Reshaping a nanobody against a bacterial ChrR-like cupin

The nanobody covers a mostly strand-built surface of a bacterial ChrR-like cupin domain-containing protein. This surface includes a strand and tail at the C-terminus, a neighbouring patch of aromatic and aliphatic side chains, and a rim of charged and polar residues.

Target sequence: MQRVLILKELFDIAAHQDELSWEPFHPGVDIYRLYKDSESGAAAALLRYKPGASVPMHVHTGFEHIFVLSGSQTDENGEHQTGTLVINSPDTHHSVMSQAGCIVLAIWEKPVLLCQES

Starting nanobody: QVQLVESGGGLVQAGGSLRLSCAASGFTFGPNDMGWYRQAPGKQRELVAAILIGDDTYYADFVEGRFTISRGNAKNTVYLQMNSLSVEDTAVYYCATDDPNSVGFFPAYWGQGTQVTVSS

Backbone model:
């Protein structure tokens, strides 16, 4: 697709989240897809965690950028509040949870891989 | 709609080799991420190897260079060549693929699994 995508008022996303067509991504986590390149697997999306939701251990095959837009998200490096950018380098792995819930902007250079399924 | 059918499992002596195959059918398979997971009794299903969009590969640390994932000429088939097998490799091996709308390899579709048993 060769067009401009514009998401307005991203810093106020929590107030406008119900205007988006969220889809299930993982139990307790919804996704709003922005783009996915079918040749490289590069992608961007908004992810919405319900309180107590988690994403199990996964490995990064490229850079992952996580910008916390509302709430907070916890990984092995601590709790990341609204306004935090987390950059995960290739070959790193982590699991993520959000006790109070969050909305993040995620940008992936390449797909992340689920390491384990319970 | 989407179906994955594994084959190639069986009984093999330690040090031996097996080649697993997975045939996928359904709507959209190329370029999709595909991979192999395994599950030993009482354990979680764990990633063994994946082949990504663009044909980059990933291997779990425990593979230690012994396994190779590849795609067939028609990109709806993946293989896992397993060499230098040991008893710790005994498990059910599952082929998996994601939903085309997925932004990562979080498998949405699984095969029935094929048993690999390595005897000492």
């Amino acid at each position: 697709m060769q067009r401009v995508l514009i998401l307005k008022e991203l810093f106020d996303i929590a107030a406008h989240q119900d205007e988006l067509s969220w889809e299930p991504f993982h139990p307790g986590v919804d996704i709003y897809r922005l783009y996915k390149d079918s040749e490289s697997g590069a992608a961007a999306a908004l992810l919405r965690y319900k309180p107590g939701a988690s994403v199990p251990m996964h490995v990064h095959t490229g850079f992952e950028h996580i910008f916390v837009l509302s709430g907070s998200q916890t990984d092995e490096n601590g709790e990341h509040q609204t306004g935090t950018l987390v950059i995960n380098s290739p070959d790193t792995h982590h699991s993520v949870m959000s006790q109070a819930g969050c909305i993040v902007l995620a940008i992936w250079e390449k797909p992340v891989l689920l390491c384990q399924e319970s | 709609q989407v179906q994955l059918v594994e084959s190639g499992g069986g009984l093999v002596q330690a040090g031996g080799s097996l080649r697993l195959s997975c045939a996928a059918s359904g709507f959209t398979f190329g370029p999709n991420d595909m991979g192999w997971y395994r599950q030993a009794p009482g354990k979680q299903r764990e990633l063994v190897a994946a082949i990504l969009i663009g044909d980059d590969t990933y291997y779990a640390d425990f593979v230690e260079g012994r396994f190779t994932i590849s795609r067939g000429n028609a990109k709806n088939t993946v293989y896992l060549q397993m060499n230098s097998l040991s008893v710790e490799d005994t498990a059910v091996y599952y082929c998996a693929t994601d939903d085309p709308n997925s932004v990562g390899f979080f498998p949405a579709y699984w095969g029935q699994g094929t048993q690999v048993t390595v005897s000492s």

Every structure and binding outcome here is predicted; none is measured. Residues are numbered sequentially along each chain, not by an antibody scheme. All changes are to the nanobody, and each candidate is built on and compared with the baseline, the best design so far. Changes carry forward only where stated.

What happens on changing proline 100 to tryptophan and serine 102 to glutamate? Both CDR3 residues start with backbone hydrogen bonds to the target's Lys36.

Result: The pair is predicted to be tolerated, without gain. Glu102 keeps its hydrogen bond and adds a salt bridge to target Arg33, while Trp100 only grazes Lys36 and some CDR2 packing is lost. Gains and losses may cancel.

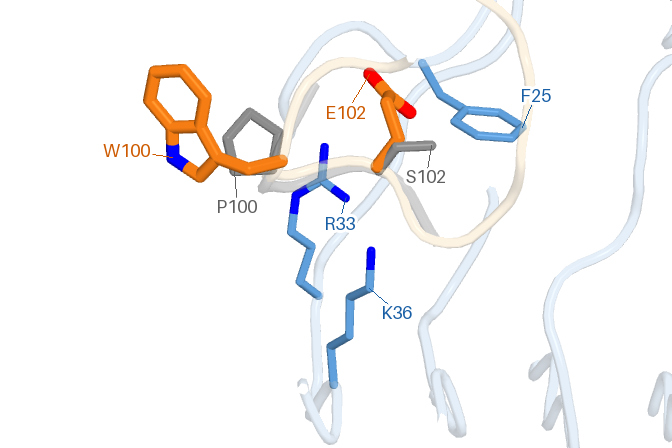
Proline 100 to tryptophan and serine 102 to glutamate, with old side chains gray, new ones orange, and target Phe25, Arg33 and Lys36 blue. These views use one predicted model apiece and draw its polar contacts as dashes; the text counts only contacts that most of the models share.

In CDR2, Ile53 rests against the target's Glu39, Ser40 and Gly41. What follows from isoleucine 53 to valine, together with proline 100 to alanine beside target Lys36?

Result: Computed binding goes up, and both changes enter the baseline. Val53 only brushes target Ser38 and Glu39, and Ala100 scarcely reaches Lys36. These lighter contacts do not explain the gain, and neither change can be credited alone.

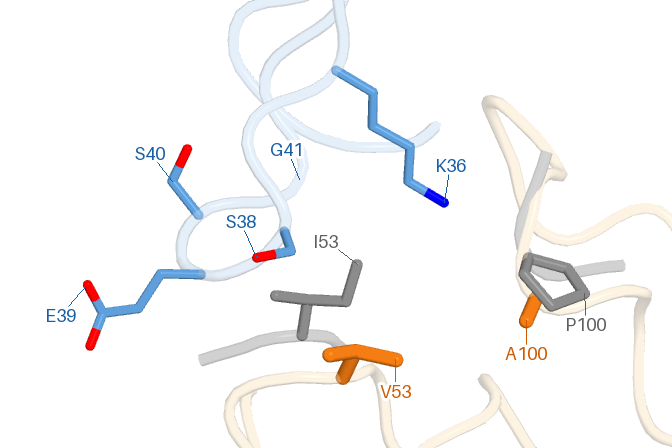
Isoleucine 53 to valine and proline 100 to alanine, with target Lys36 and Ser38 through Gly41.

Asp55 in CDR2 has no lasting contact with the target. Does aspartate 55 to glycine matter?

Result: The candidate ranks about the same. Glycine makes no steady contact either, suggesting that this position contributes little.

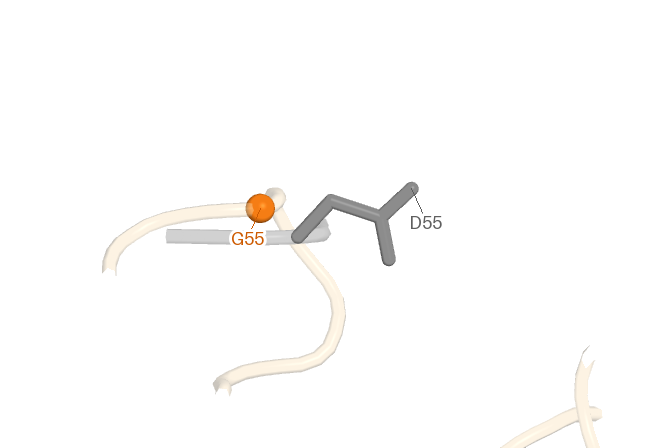
Aspartate 55 to glycine, with no target residue near enough to draw.

How does valine 53 to tyrosine fare, where the valine lightly touches target Ser38 and Glu39?

Result: Computed binding is essentially unchanged. Tyrosine sits more fully against both residues, but extra packing on this polar loop seems to be worth little.

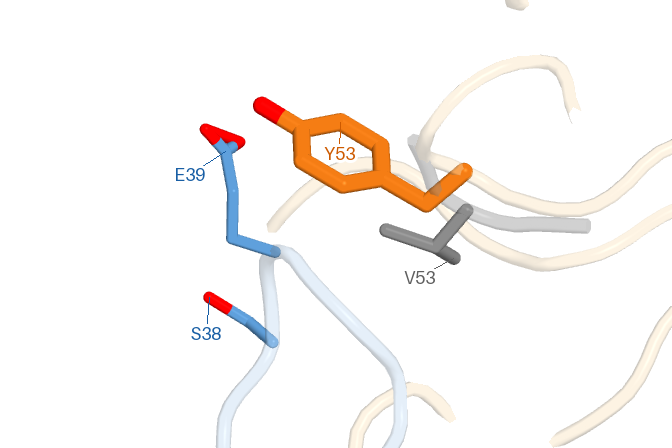
Valine 53 to tyrosine, beside target Ser38 and Glu39.

Phe105 in CDR3 forms backbone-to-backbone hydrogen bonds with target Val112 and Leu114 and lies against Leu113. What does phenylalanine 105 to leucine do?

Result: It is predicted to boost binding and joins the baseline. Leucine keeps all these contacts. Elsewhere, Ala50 meets target Leu113, Leu52 meets target Thr61, and the Ala100 backbone bonds to target Arg33, though Val103 leaves target Ile31. The smaller hydrophobic side chain may let its neighbours settle closer around the strand.

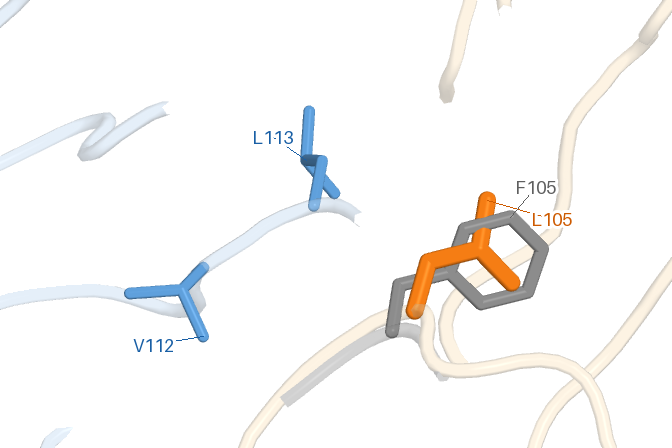
Phenylalanine 105 to leucine, with target Val112 and Leu113.

Phe106 sits among the target's Phe25, Val55, His58, Val112 and Leu114. What is the effect of phenylalanine 106 to tyrosine?

Result: The candidate ranks worse. Tyrosine retains Phe25, Val55 and Val112 but loses His58 and Leu114. Its hydroxyl probably fits poorly in this largely nonpolar pocket and shifts the ring.

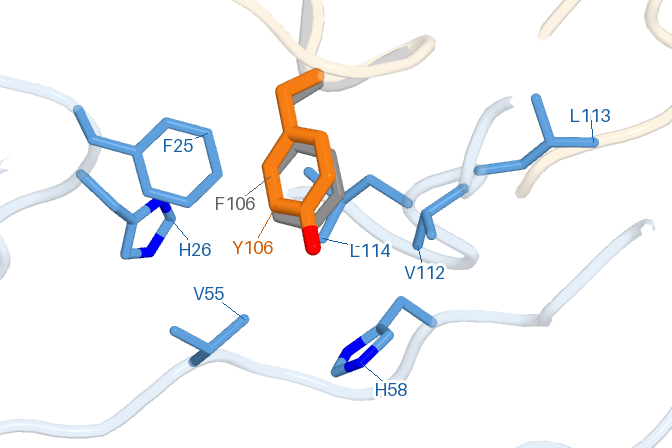
Phenylalanine 106 to tyrosine, among target Phe25, Val55, His58, Val112 and Leu114.

Ala50 in CDR2 touches target Leu113, while Val103 contacts target Phe25 and Trp108 and pairs with the Val112 backbone. What comes of alanine 50 to lysine with valine 103 to isoleucine?

Result: Computed binding falls steeply, and the nanobody can no longer be placed reliably on the target. A long, charged lysine beside Leu113 is a plausible cause, but there are no dependable contacts to check, and Ile103 may contribute.

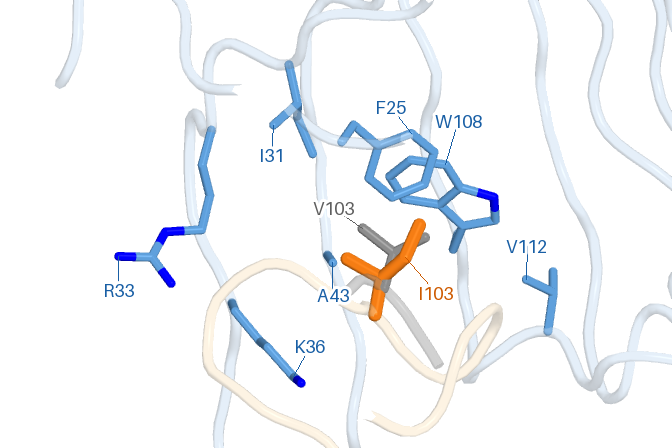
Valine 103 to isoleucine, with target Phe25, Ile31, Trp108 and Val112.

Asp56 in CDR2 forms a salt bridge with target Lys110, and Phe106 fills its pocket. How does aspartate 56 to glutamate with phenylalanine 106 to leucine compare?

Result: It underperforms in silico. Glu56 preserves the bridge, whereas Leu106 fails to reach target Val55 and His58, and Leu52 also loses packing. An underfilled pocket is the likelier cause, although the changes are not separated.

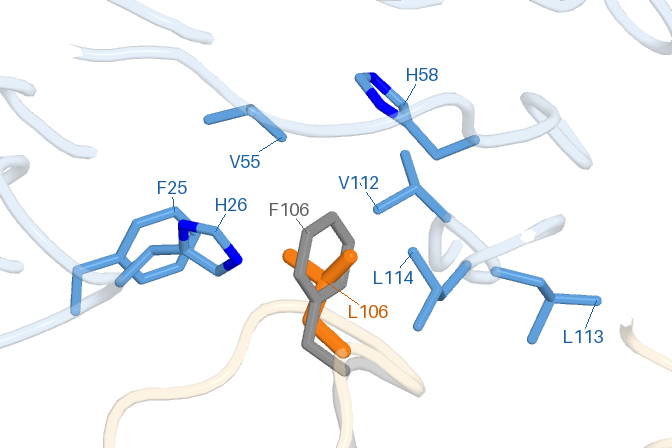
Phenylalanine 106 to leucine, among target Phe25, Val55, His58, Val112 and Leu114.

Gly104 makes only glancing contact with target Pro111 and Val112. What about glycine 104 to valine?

Result: The change is predicted to be very damaging. Valine gains packing with target Phe25 and Val112, but Phe106 loses its own contact with Val112. Glycine may permit a backbone shape that seats the rest of CDR3.

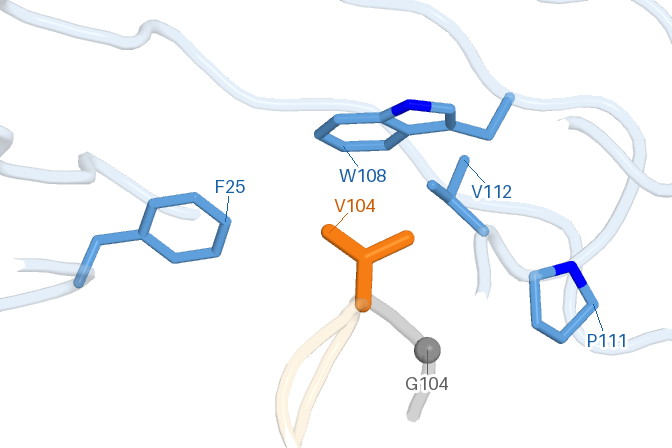
Glycine 104 to valine, with target Phe25, Trp108, Pro111 and Val112.

Val53 now leans on target Glu39, and Val103 on target Phe25 and Trp108. What do valine 53 to arginine and valine 103 to tryptophan do together?

Result: They are predicted to diminish binding. Trp103 reaches widely, adding target Ile31, Tyr35 and Ala43 among others, but Phe106 loses target Phe25. Arg53 touches target Glu39 and Ser40 while bringing its positive charge near Lys36. Crowding, repulsion or both could be responsible.

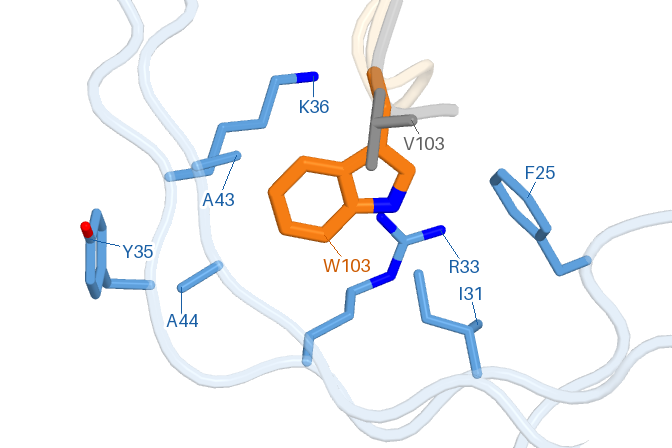
Valine 103 to tryptophan, with target Phe25, Ile31, Arg33, Tyr35 and Ala43.

Next to Phe106 in its pocket, Pro107 rests on target Leu114. What follows from phenylalanine 106 to asparagine and proline 107 to glutamine?

Result: The candidate ranks far worse. Neither new residue holds a steady contact, probably because polar amides are poor partners for this hydrophobic surface.

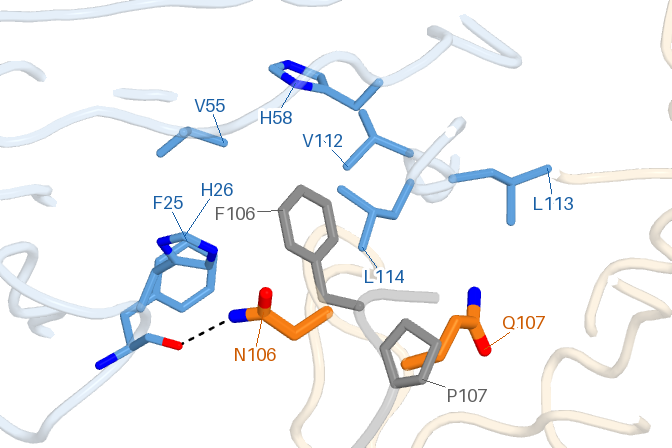
Phenylalanine 106 to asparagine and proline 107 to glutamine, with target Phe25, Val55, His58 and Leu114.

Asn101 touches target Glu23, away from the pocket that holds Phe106. How does asparagine 101 to tyrosine with phenylalanine 106 to arginine fare?

Result: Computed binding goes down sharply. Tyr101 makes a backbone hydrogen bond to target Arg33, and Arg106 abandons the pocket for a salt bridge with target Glu117. Val103 also loses its backbone pairing. The new polar contacts apparently cannot replace a buried ring.

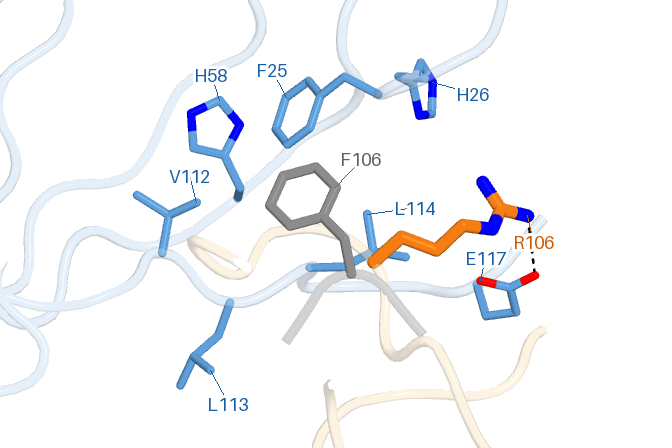
Phenylalanine 106 to arginine, with target Phe25, His58, Leu114 and Glu117.

With Gly104 skimming target Pro111 and Val112, and Pro107 against target Leu114, what is the effect of glycine 104 to tryptophan plus proline 107 to leucine?

Result: This pair ranks worse. Trp104 contacts target Phe25, Val55, His58, Trp108 and Val112, but Leu107 hardly meets target Leu114, and Leu105 loses its backbone bond to that residue. Disturbed strand pairing may outweigh the added packing.

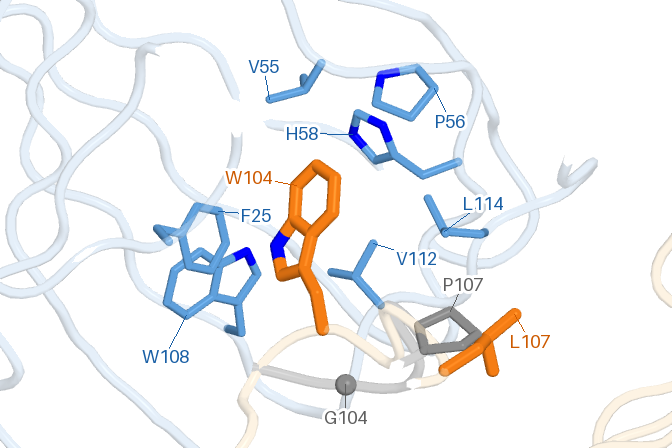
Glycine 104 to tryptophan and proline 107 to leucine, with target Phe25, His58, Trp108 and Leu114.

Leu52 contacts target Thr61, Pro111 and Leu113, and Val53 contacts target Glu39. What do leucine 52 to isoleucine and valine 53 to isoleucine bring?

Result: The candidate ranks level with the baseline. Ile52 loses Leu113, while Ile53 adds target Ser38, Gly41 and Pro111, perhaps an even trade.

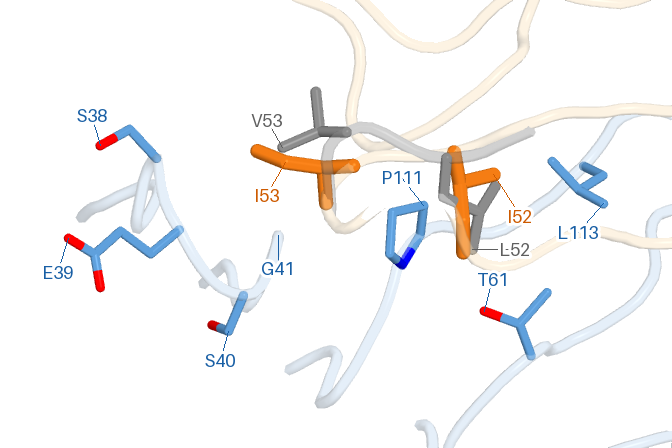
Leucine 52 to isoleucine and valine 53 to isoleucine, with target Glu39, Thr61, Pro111 and Leu113.

The methyl group of Ala50 lies against target Leu113. What happens with alanine 50 to isoleucine?

Result: It is predicted to diminish binding greatly, and no reliable bound arrangement emerges. Since the lysine candidate behaves similarly, lack of room is a likelier explanation than charge alone.

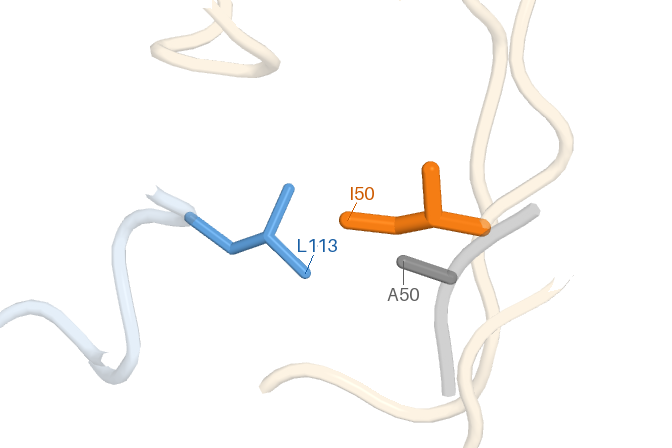
Alanine 50 to isoleucine, beside target Leu113.

Val53 touches target Glu39, and Asn101 touches target Glu23. How does valine 53 to isoleucine with asparagine 101 to aspartate compare?

Result: It outperforms the baseline in silico, and both changes are kept. Asp101 lies against target Arg33, forming a salt bridge and a backbone hydrogen bond, while the Ala100 backbone switches to target Lys36. Ile53 contacts target Glu39 and Gly41. The charge pair is the likelier source of the gain, since Ile53 also appears in a neutral candidate, but Asp101 is not tested alone.

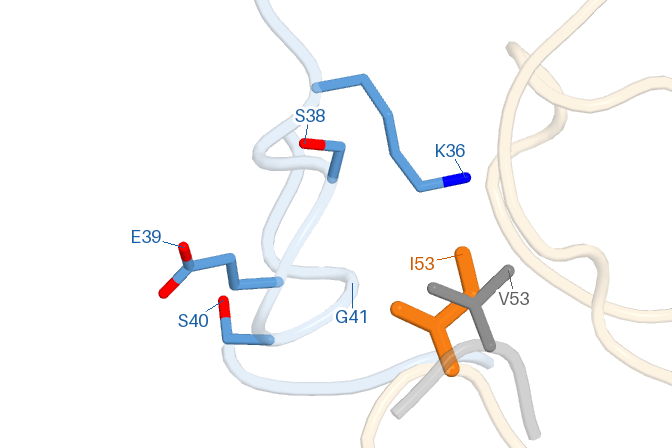
Valine 53 to isoleucine, with target Lys36 and Ser38 through Gly41.

Asp56 pairs with target Lys110, and the Ser102 backbone bonds to target Lys36. What comes of aspartate 56 to phenylalanine and serine 102 to aspartate?

Result: The combination is predicted to be severely damaging. Phe56 only grazes Lys110, while Asp102 keeps its backbone bond and gains a salt bridge to target Arg33. Losing the Lys110 bridge is the main suspect, although adjacent aspartates at 101 and 102 might also repel each other.

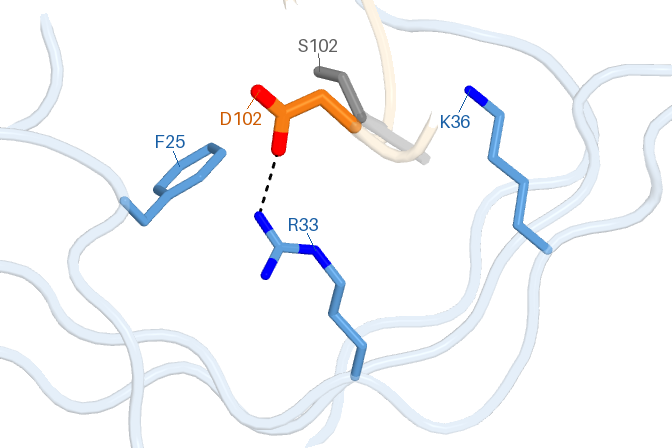
Serine 102 to aspartate, with target Phe25, Arg33 and Lys36.

Ile53 rests on target Glu39 and Gly41, and Gly104 lightly touches target Pro111 and Val112. What do isoleucine 53 to glutamate and glycine 104 to arginine do?

Result: The candidate underperforms by a wide margin in silico. Glu53 touches target Ser38 and forms a salt bridge with Lys36, while Arg104 merely brushes target Pro24 and Phe25. Val103 moves from target Phe25 and Trp108 to Ile31 and Arg33. This rearrangement again suggests that CDR3 depends on its glycine, though Glu53 may share the blame.

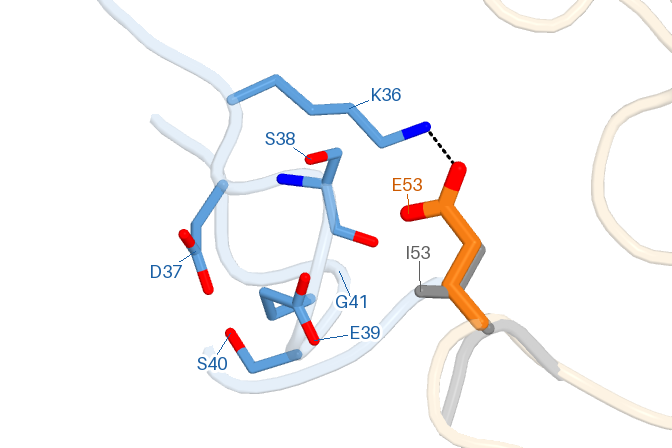
Isoleucine 53 to glutamate, with target Lys36 through Gly41.

The best design overall carries proline 100 to alanine, asparagine 101 to aspartate and phenylalanine 105 to leucine, with position 53 back at its original isoleucine. It ranks far better than the starting nanobody in predicted binding, and its interface is modelled with confidence.

Final nanobody: QVQLVESGGGLVQAGGSLRLSCAASGFTFGPNDMGWYRQAPGKQRELVAAILIGDDTYYADFVEGRFTISRGNAKNTVYLQMNSLSVEDTAVYYCATDDADSVGLFPAYWGQGTQVTVSS

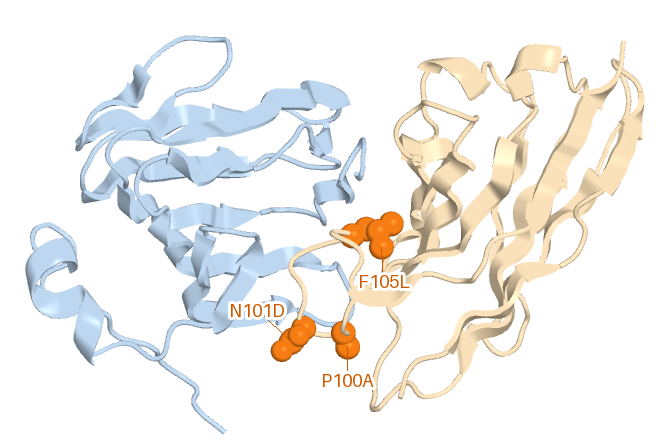
The whole final complex, with the target pale blue, the nanobody pale orange, and side chains that differ from the start as orange spheres.

Against this target, the predictions favor a binder that pairs with the backbone of the C-terminal strand and tail. Val103 and Leu105 bond to target Val112 and Leu114, and the framework's Tyr37, Leu47 and Arg45, none of them varied, continue the hydrogen bonding along target Leu114, Cys115 and Glu117. Leucine is preferred to phenylalanine at 105. At 106, phenylalanine best suits the pocket around target Phe25, Val55 and His58, and every candidate replacing it ranks lower.

At the rim, the predictions favor acidic residues at 56 and 101, facing target Lys110 and Arg33, although this evidence comes from paired changes. Position 55 accepts glycine, and position 53 accepts several uncharged side chains, while both candidates with a charge at 53 rank lower, each with a second change. What the predictions advise against is enlarging Ala50, replacing Gly104, putting a polar or smaller side chain at 106, and adding bulk that wins new contacts at the expense of the pocket or the strand pairing.